# Substitutions in a nanobody against an ASCH domain-containing protein

Target, an ASCH domain-containing protein: MDVWAEVEKLQGKTLKTLAQNKPFDVVLVGTQRVIVRPHVRGVERPIRREAIEDAFGELAMRGELTRSEIQERYSNFNPAYVAAILAALPGVTYSLNPIRLRHQAAR

Starting nanobody, numbered sequentially rather than by an antibody scheme: QVQLVETGGGLVQPGGSLRLSCTASGFTISGKFMTWYRQAPGKQRELVAVITPSGSYSNYTDSVRGRFTISRDNTKNMVYLQMNSLKPEDTAVYYCNVYGGDSWGQGTQVTVSS

Predicted complex (target, then binder):
Amino acid sequence: MDVWAEVEKLQGKTLKTLAQNKPFDVVLVGTQRVIVRPHVRGVERPIRREAIEDAFGELAMRGELTRSEIQERYSNFNPAYVAAILAALPGVTYSLNPIRLRHQAAR
Amino acid sequence: QVQLVETGGGLVQPGGSLRLSCTASGFTISGKFMTWYRQAPGKQRELVAVITPSGSYSNYTDSVRGRFTISRDNTKNMVYLQMNSLKPEDTAVYYCNVYGGDSWGQGTQVTVSS
Repeated sequence: MDVWAEVEKLQGKTLKTLAQNKPFDVVLVGTQRVIVRPHVRGVERPIRREAIEDAFGELAMRGELTRSEIQERYSNFNPAYVAAILAALPGVTYSLNPIRLRHQAAR
Repeated sequence: QVQLVETGGGLVQPGGSLRLSCTASGFTISGKFMTWYRQAPGKQRELVAVITPSGSYSNYTDSVRGRFTISRDNTKNMVYLQMNSLKPEDTAVYYCNVYGGDSWGQGTQVTVSS
């Protein structure tokens, strides 16, 4: 799977955070970052490509990853948006309480 | 035609080192998560290591952490596995692949024995 190619398909879409369902736009997907804009207060937030890809790398190795782990290791300020972006990728599922992503490679 | 060719395996004593190479052809590894797997006789193939497309992040199964290092050279379309402090339980056929890939090479045999 080409993870960044799948992230690029999100450009122009509205996603929601996983637990609170807060809407945000995926404004721009560049070669080095994605720009998101929450609908509330509308301040654009850049998220580095490496934050998303490194988090996916841990998800791939372990088969699971929590929002807390994303916050601690990959995106201190934007963990909810990173989690929602990852959950929108092919084959990624999640559960709540806590937010936990899961992924298995296609059979 | 997609191909993955693993080389660098061999017989080594416990505590020794080996460097495995993977050459990909028929596709570019650029933009892809790359992996090493291993399979011992009678066991399921297991994920050993993963590396991000840029090489900025890698991760490992617990039994090899601190001893193995995955790396990549996107310009040569190659992936590597540096294996240090080898143990008898590392004995297996080693395979590289794209994460989620269905095409497997023949692998390279690593045997750790005194």

All structures and effects on binding described here are computed, not measured.

1. Does P53N, in the binder's CDR2, weaken or strengthen its grip on the target? Prediction: Weakens it. The proline rests against target E53, whereas asparagine only grazes E53 and R49. Proline's ring restricts the backbone and may hold this loop in a shape that suits the target. The starting sequence remains the working design.

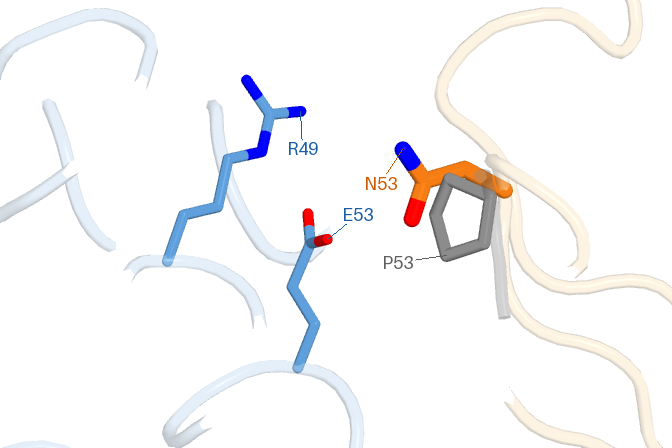
P53N near target R49 and E53, with the old side chain gray, the new one orange and target residues blue. Dashes in these pictures mark polar contacts in a single prediction; the text follows the consensus of the predictions, so the two can differ.

2. What happens to binding when the binder carries Y99V in CDR3? Prediction: Binding probably deteriorates sharply. The tyrosine lies against target F56, A60, H103 and A105, and hydrogen-bonds to H103 and, backbone to backbone, to M1. The valine variant cannot be placed reliably on the target, perhaps because a short, branched side chain cannot span this patch. Y99 stays.

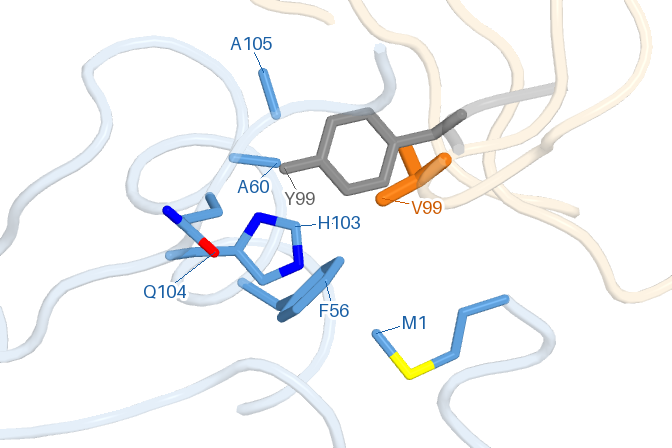
Y99V with target M1, F56, A60, H103, Q104 and A105.

3. How would you characterise the impact of T52I, in the binder's CDR2, on the bound state? Prediction: The bound state is stabilised. Threonine hardly reaches target E53 and D54, while isoleucine packs against E53, plausibly along the glutamate's nonpolar stem. That gain seems to outweigh losing binder S56's hydrogen bond to target D54 and binder Y57's contact with target E58. T52I enters the working design.

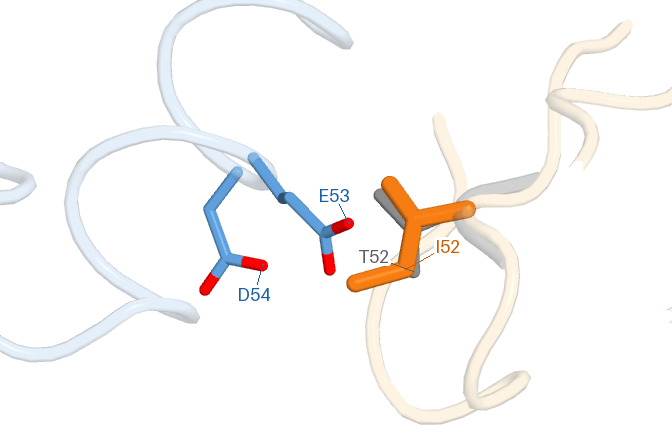
T52I beside target E53 and D54.

4. Is Y57W, in the binder's CDR2, enhancing, neutral or detrimental for affinity? Prediction: Strongly detrimental. Tyrosine contacts target D54, G57 and Y74 and hydrogen-bonds to Y74. Tryptophan keeps D54 and G57 but trades Y74 for E58. Its larger ring system may fit poorly against this helical surface. The substitution is dropped.

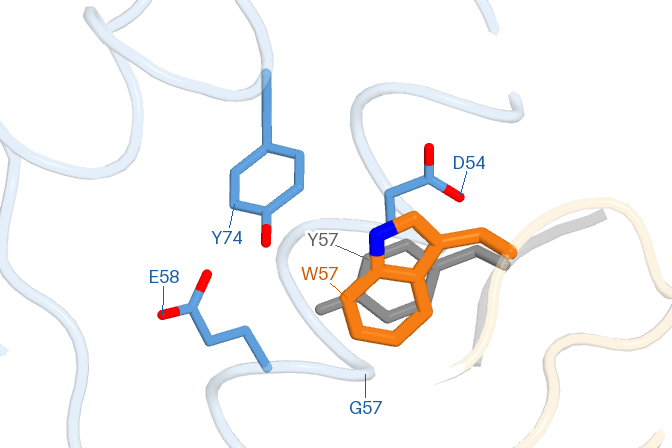
Y57W with target D54, G57, E58 and Y74.

5. Does K32Q, in the binder's CDR1, improve, impair or maintain binding? Prediction: Likely improves. Lysine only brushes target M1 and D2. Glutamine hydrogen-bonds to the backbone of both and packs against D2, while binder F33 gains a backbone-to-backbone hydrogen bond with M1. An amide can both donate and accept hydrogen bonds, which may suit the target's N-terminal backbone. K32Q is carried forward.

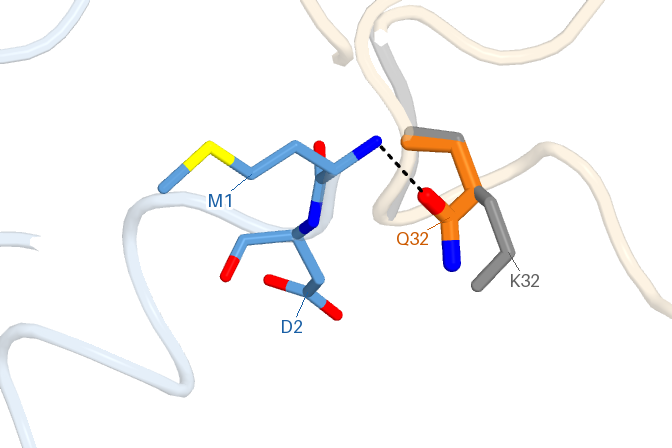
K32Q beside target M1 and D2.

6. What is your best estimate: does Y99E, in the binder's CDR3, strengthen, weaken or preserve binding? Prediction: Weakens it greatly, by this estimate. No dependable model of the complex emerges. Glutamate would replace an aromatic ring with a charge beside target F56, A60 and A105, a nonpolar setting where shedding water is probably costly. The working design keeps Y99.

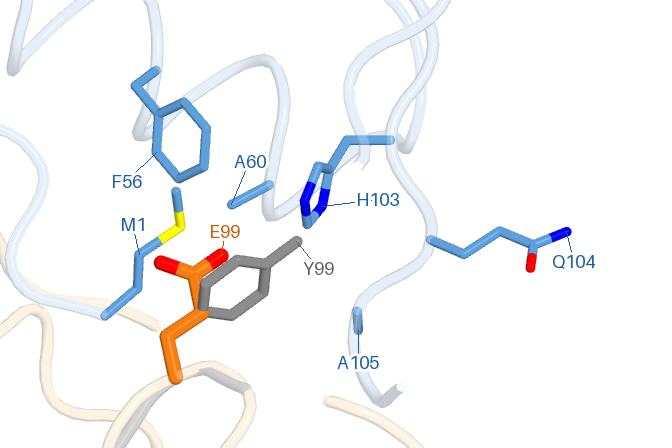
Y99E, laid onto the earlier design's pose, with target M1, F56, A60, H103 and A105.

7. Could you advise whether F33L, in the binder's CDR1, weakens or strengthens its grip? Prediction: Weakens it greatly. Phenylalanine touches target V3, E53, F56 and G57. Leucine retains only V3 and F56, and the backbone hydrogen bond with target M1 disappears. Hydrophobicity alone seems insufficient without the ring's broad, flat face. F33 is retained.

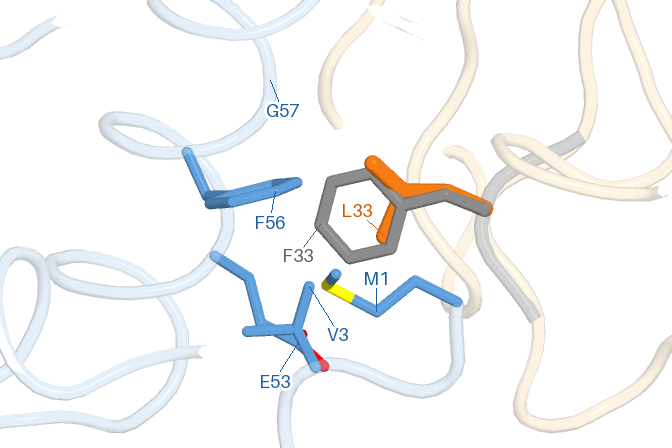
F33L among target M1, V3, E53, F56 and G57.

8. What happens to binding when the binder carries V50W in CDR2? Prediction: Binding probably deteriorates severely. Valine meets target M61, as do binder L47 and N59. With tryptophan, the binder's position becomes uncertain, suggesting that there is too little room around the methionine for so large a group. V50 stays.

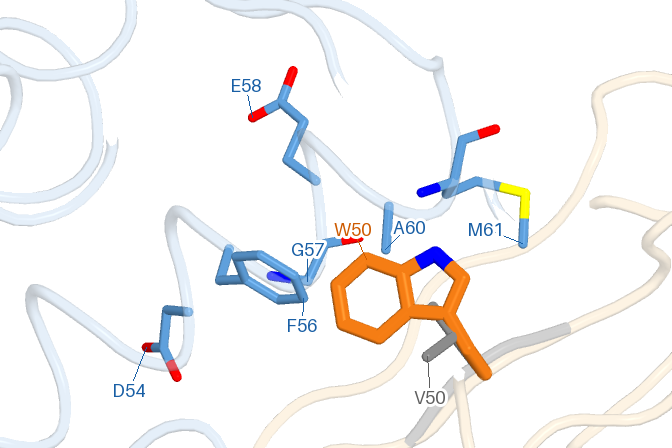
V50W, laid onto the earlier design's pose, with target D54, F56, G57, E58, A60 and M61.

9. How would you characterise the impact of P53S, in the binder's CDR2, on the bound state? Prediction: The bound state is greatly destabilised. Serine replaces proline's packing against target E53 with a hydrogen bond, and binder F33 loses contact with target G57. The new bond apparently cannot make up for the ring's fit and rigidity. The working design keeps P53.

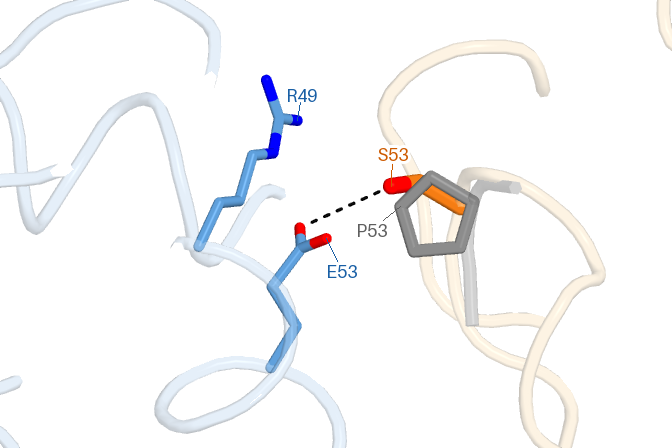
P53S near target R49 and E53.

10. How would you classify Y57N, in the binder's CDR2, for affinity: enhancing, neutral or detrimental? Prediction: Roughly neutral. Asparagine gives up target G57 and Y74 but stays against D54 and adds a hydrogen bond to it. Binder S56 now hydrogen-bonds to target E50, and binder N59 bonds to the backbone of target G57 and packs against E58. These gains may offset the losses, so the bond to target Y74 appears replaceable. With no clear advantage, the variant is set aside.

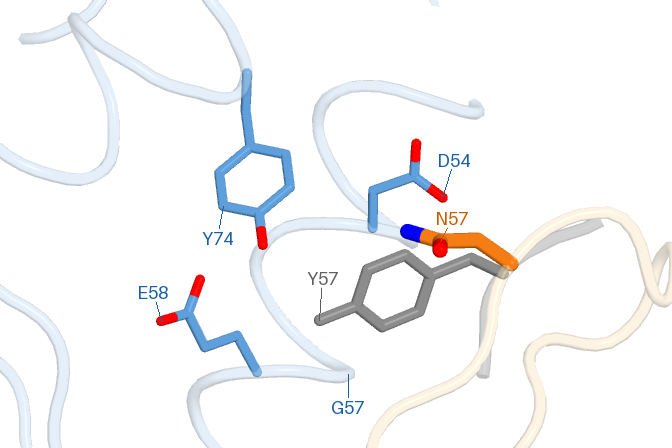
Y57N with target D54, G57, E58 and Y74.

11. Does Y99P, in the binder's CDR3, improve, impair or maintain binding? Prediction: Likely impairs it severely. The variant yields no trustworthy bound arrangement. Proline lacks both the aromatic ring that covers the patch around target F56 and a backbone NH, so it may also upset the backbone pairing with target M1. Y99 remains.

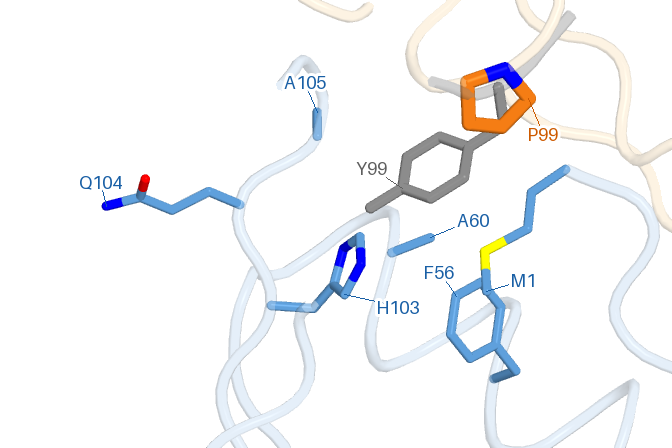
Y99P, laid onto the earlier design's pose, with target M1, F56, A60, H103 and A105.

12. By your best estimate, does G31N, in the binder's CDR1, strengthen, weaken or preserve binding? Prediction: Strengthens, by this estimate. Glycine and asparagine both make only glancing contact with target M1 and D2, so the contacts at this position do not explain the gain. G31N joins the working design.

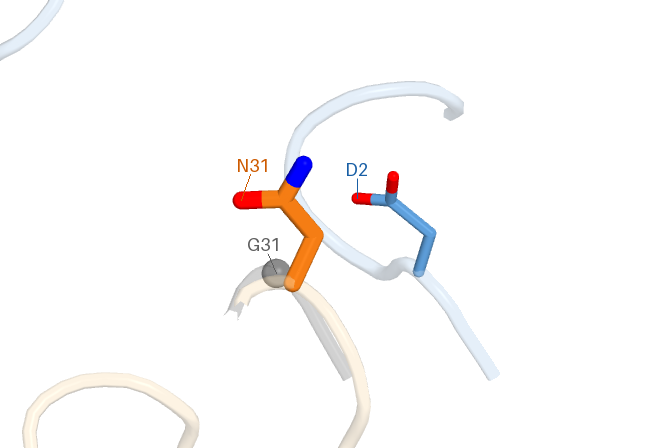
G31N beside target D2.

13. Does Y99W, in the binder's CDR3, weaken or strengthen its grip? Prediction: Weakens it greatly. Tryptophan preserves the backbone bond with target M1 and the packing against M1, F56, A60 and H103. However, it loses A105 and the hydrogen bond to H103, and binder F33 loses its backbone bond with M1. The site seems to call for tyrosine's particular shape and hydroxyl. The working design is unchanged.

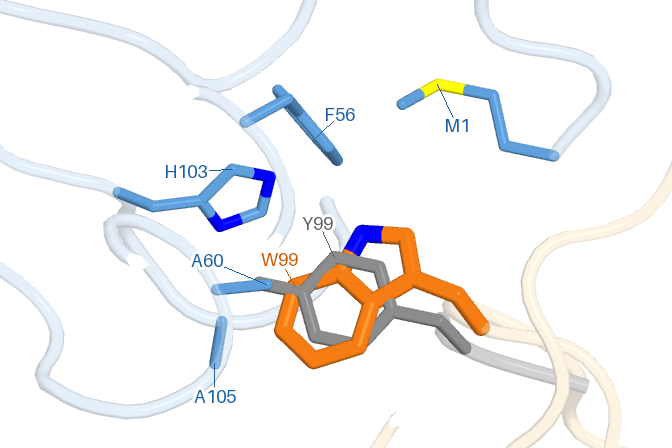
Y99W with target M1, F56, A60, H103 and A105.

14. What happens to binding when the binder carries N31S in CDR1? Prediction: Binding probably stays level. Serine hydrogen-bonds to target D2, where asparagine merely skims M1 and D2. Such a bond may add little if water serves the same groups equally well. N31 is kept.

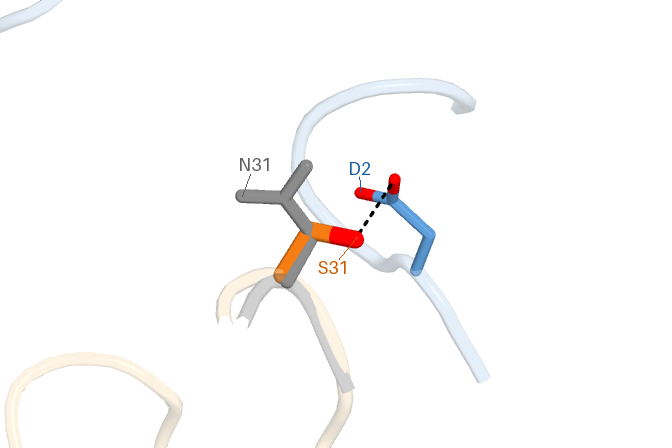
N31S beside target D2.

15. How would you characterise the impact of P53L, in the binder's CDR2, on the bound state? Prediction: The bound state is greatly destabilised. Proline sits against target E53, but the leucine variant has no reliable placement. Leucine is also nonpolar, so the result points to proline's compactness or backbone constraint as the likely asset. P53 stays.

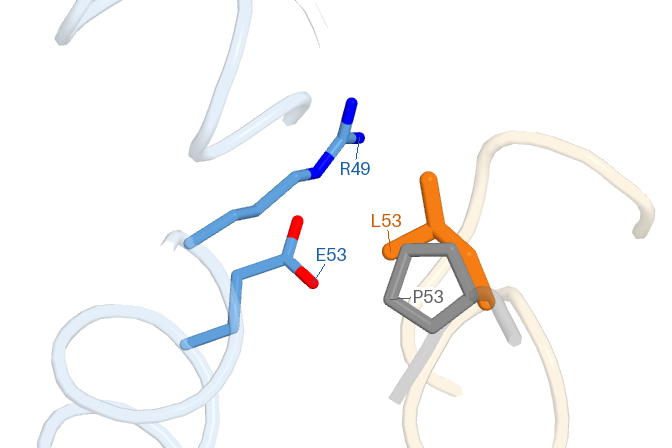
P53L near target R49 and E53.

16. Is F33A, in the binder's CDR1, enhancing, neutral or detrimental for affinity? Prediction: Strongly detrimental. Alanine removes the ring that bridges target V3, E53, F56 and G57, and no convincing complex is modelled. A methyl group presumably leaves most of that surface uncovered. F33 is retained.

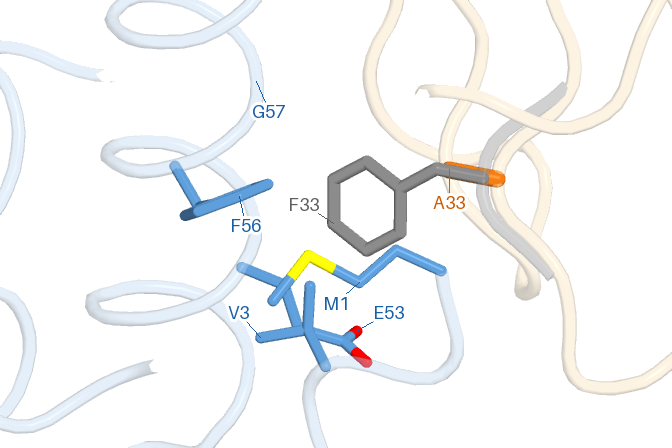
F33A, laid onto the earlier design's pose, with target M1, V3, E53, F56 and G57.

The best design overall carries G31N, K32Q and T52I. Its interface is modelled with confidence, and it is predicted to bind far better than the starting nanobody.

Final sequence: QVQLVETGGGLVQPGGSLRLSCTASGFTISNQFMTWYRQAPGKQRELVAVIIPSGSYSNYTDSVRGRFTISRDNTKNMVYLQMNSLKPEDTAVYYCNVYGGDSWGQGTQVTVSS

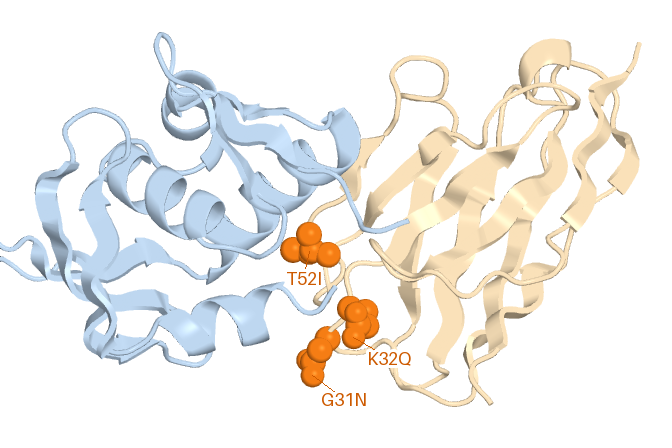
The final complex, with the target pale blue, the binder pale orange and the side chains that differ from the start as orange spheres.

What does this target want from a binder? The predictions favor phenylalanine at binder position 33, against target V3 and the helix bearing E53, F56 and G57, and tyrosine at 99, covering target F56, A60 and A105 and hydrogen-bonding to H103. Both also pair with the backbone of target M1, as does glutamine at binder position 32. At 31, asparagine is favored over glycine, and serine does about as well.

In CDR2, the predictions favor isoleucine at 52 and proline at 53, both against target E53, and a compact valine at 50, which joins binder L47 and N59 around target M61. Binder position 57 accepts tyrosine or asparagine, through different hydrogen bonds.

The predictions argue against tryptophan at binder positions 50, 57 and 99, smaller aliphatic side chains at 33, valine, glutamate or proline at 99, and giving up P53, even in exchange for a hydrogen bond.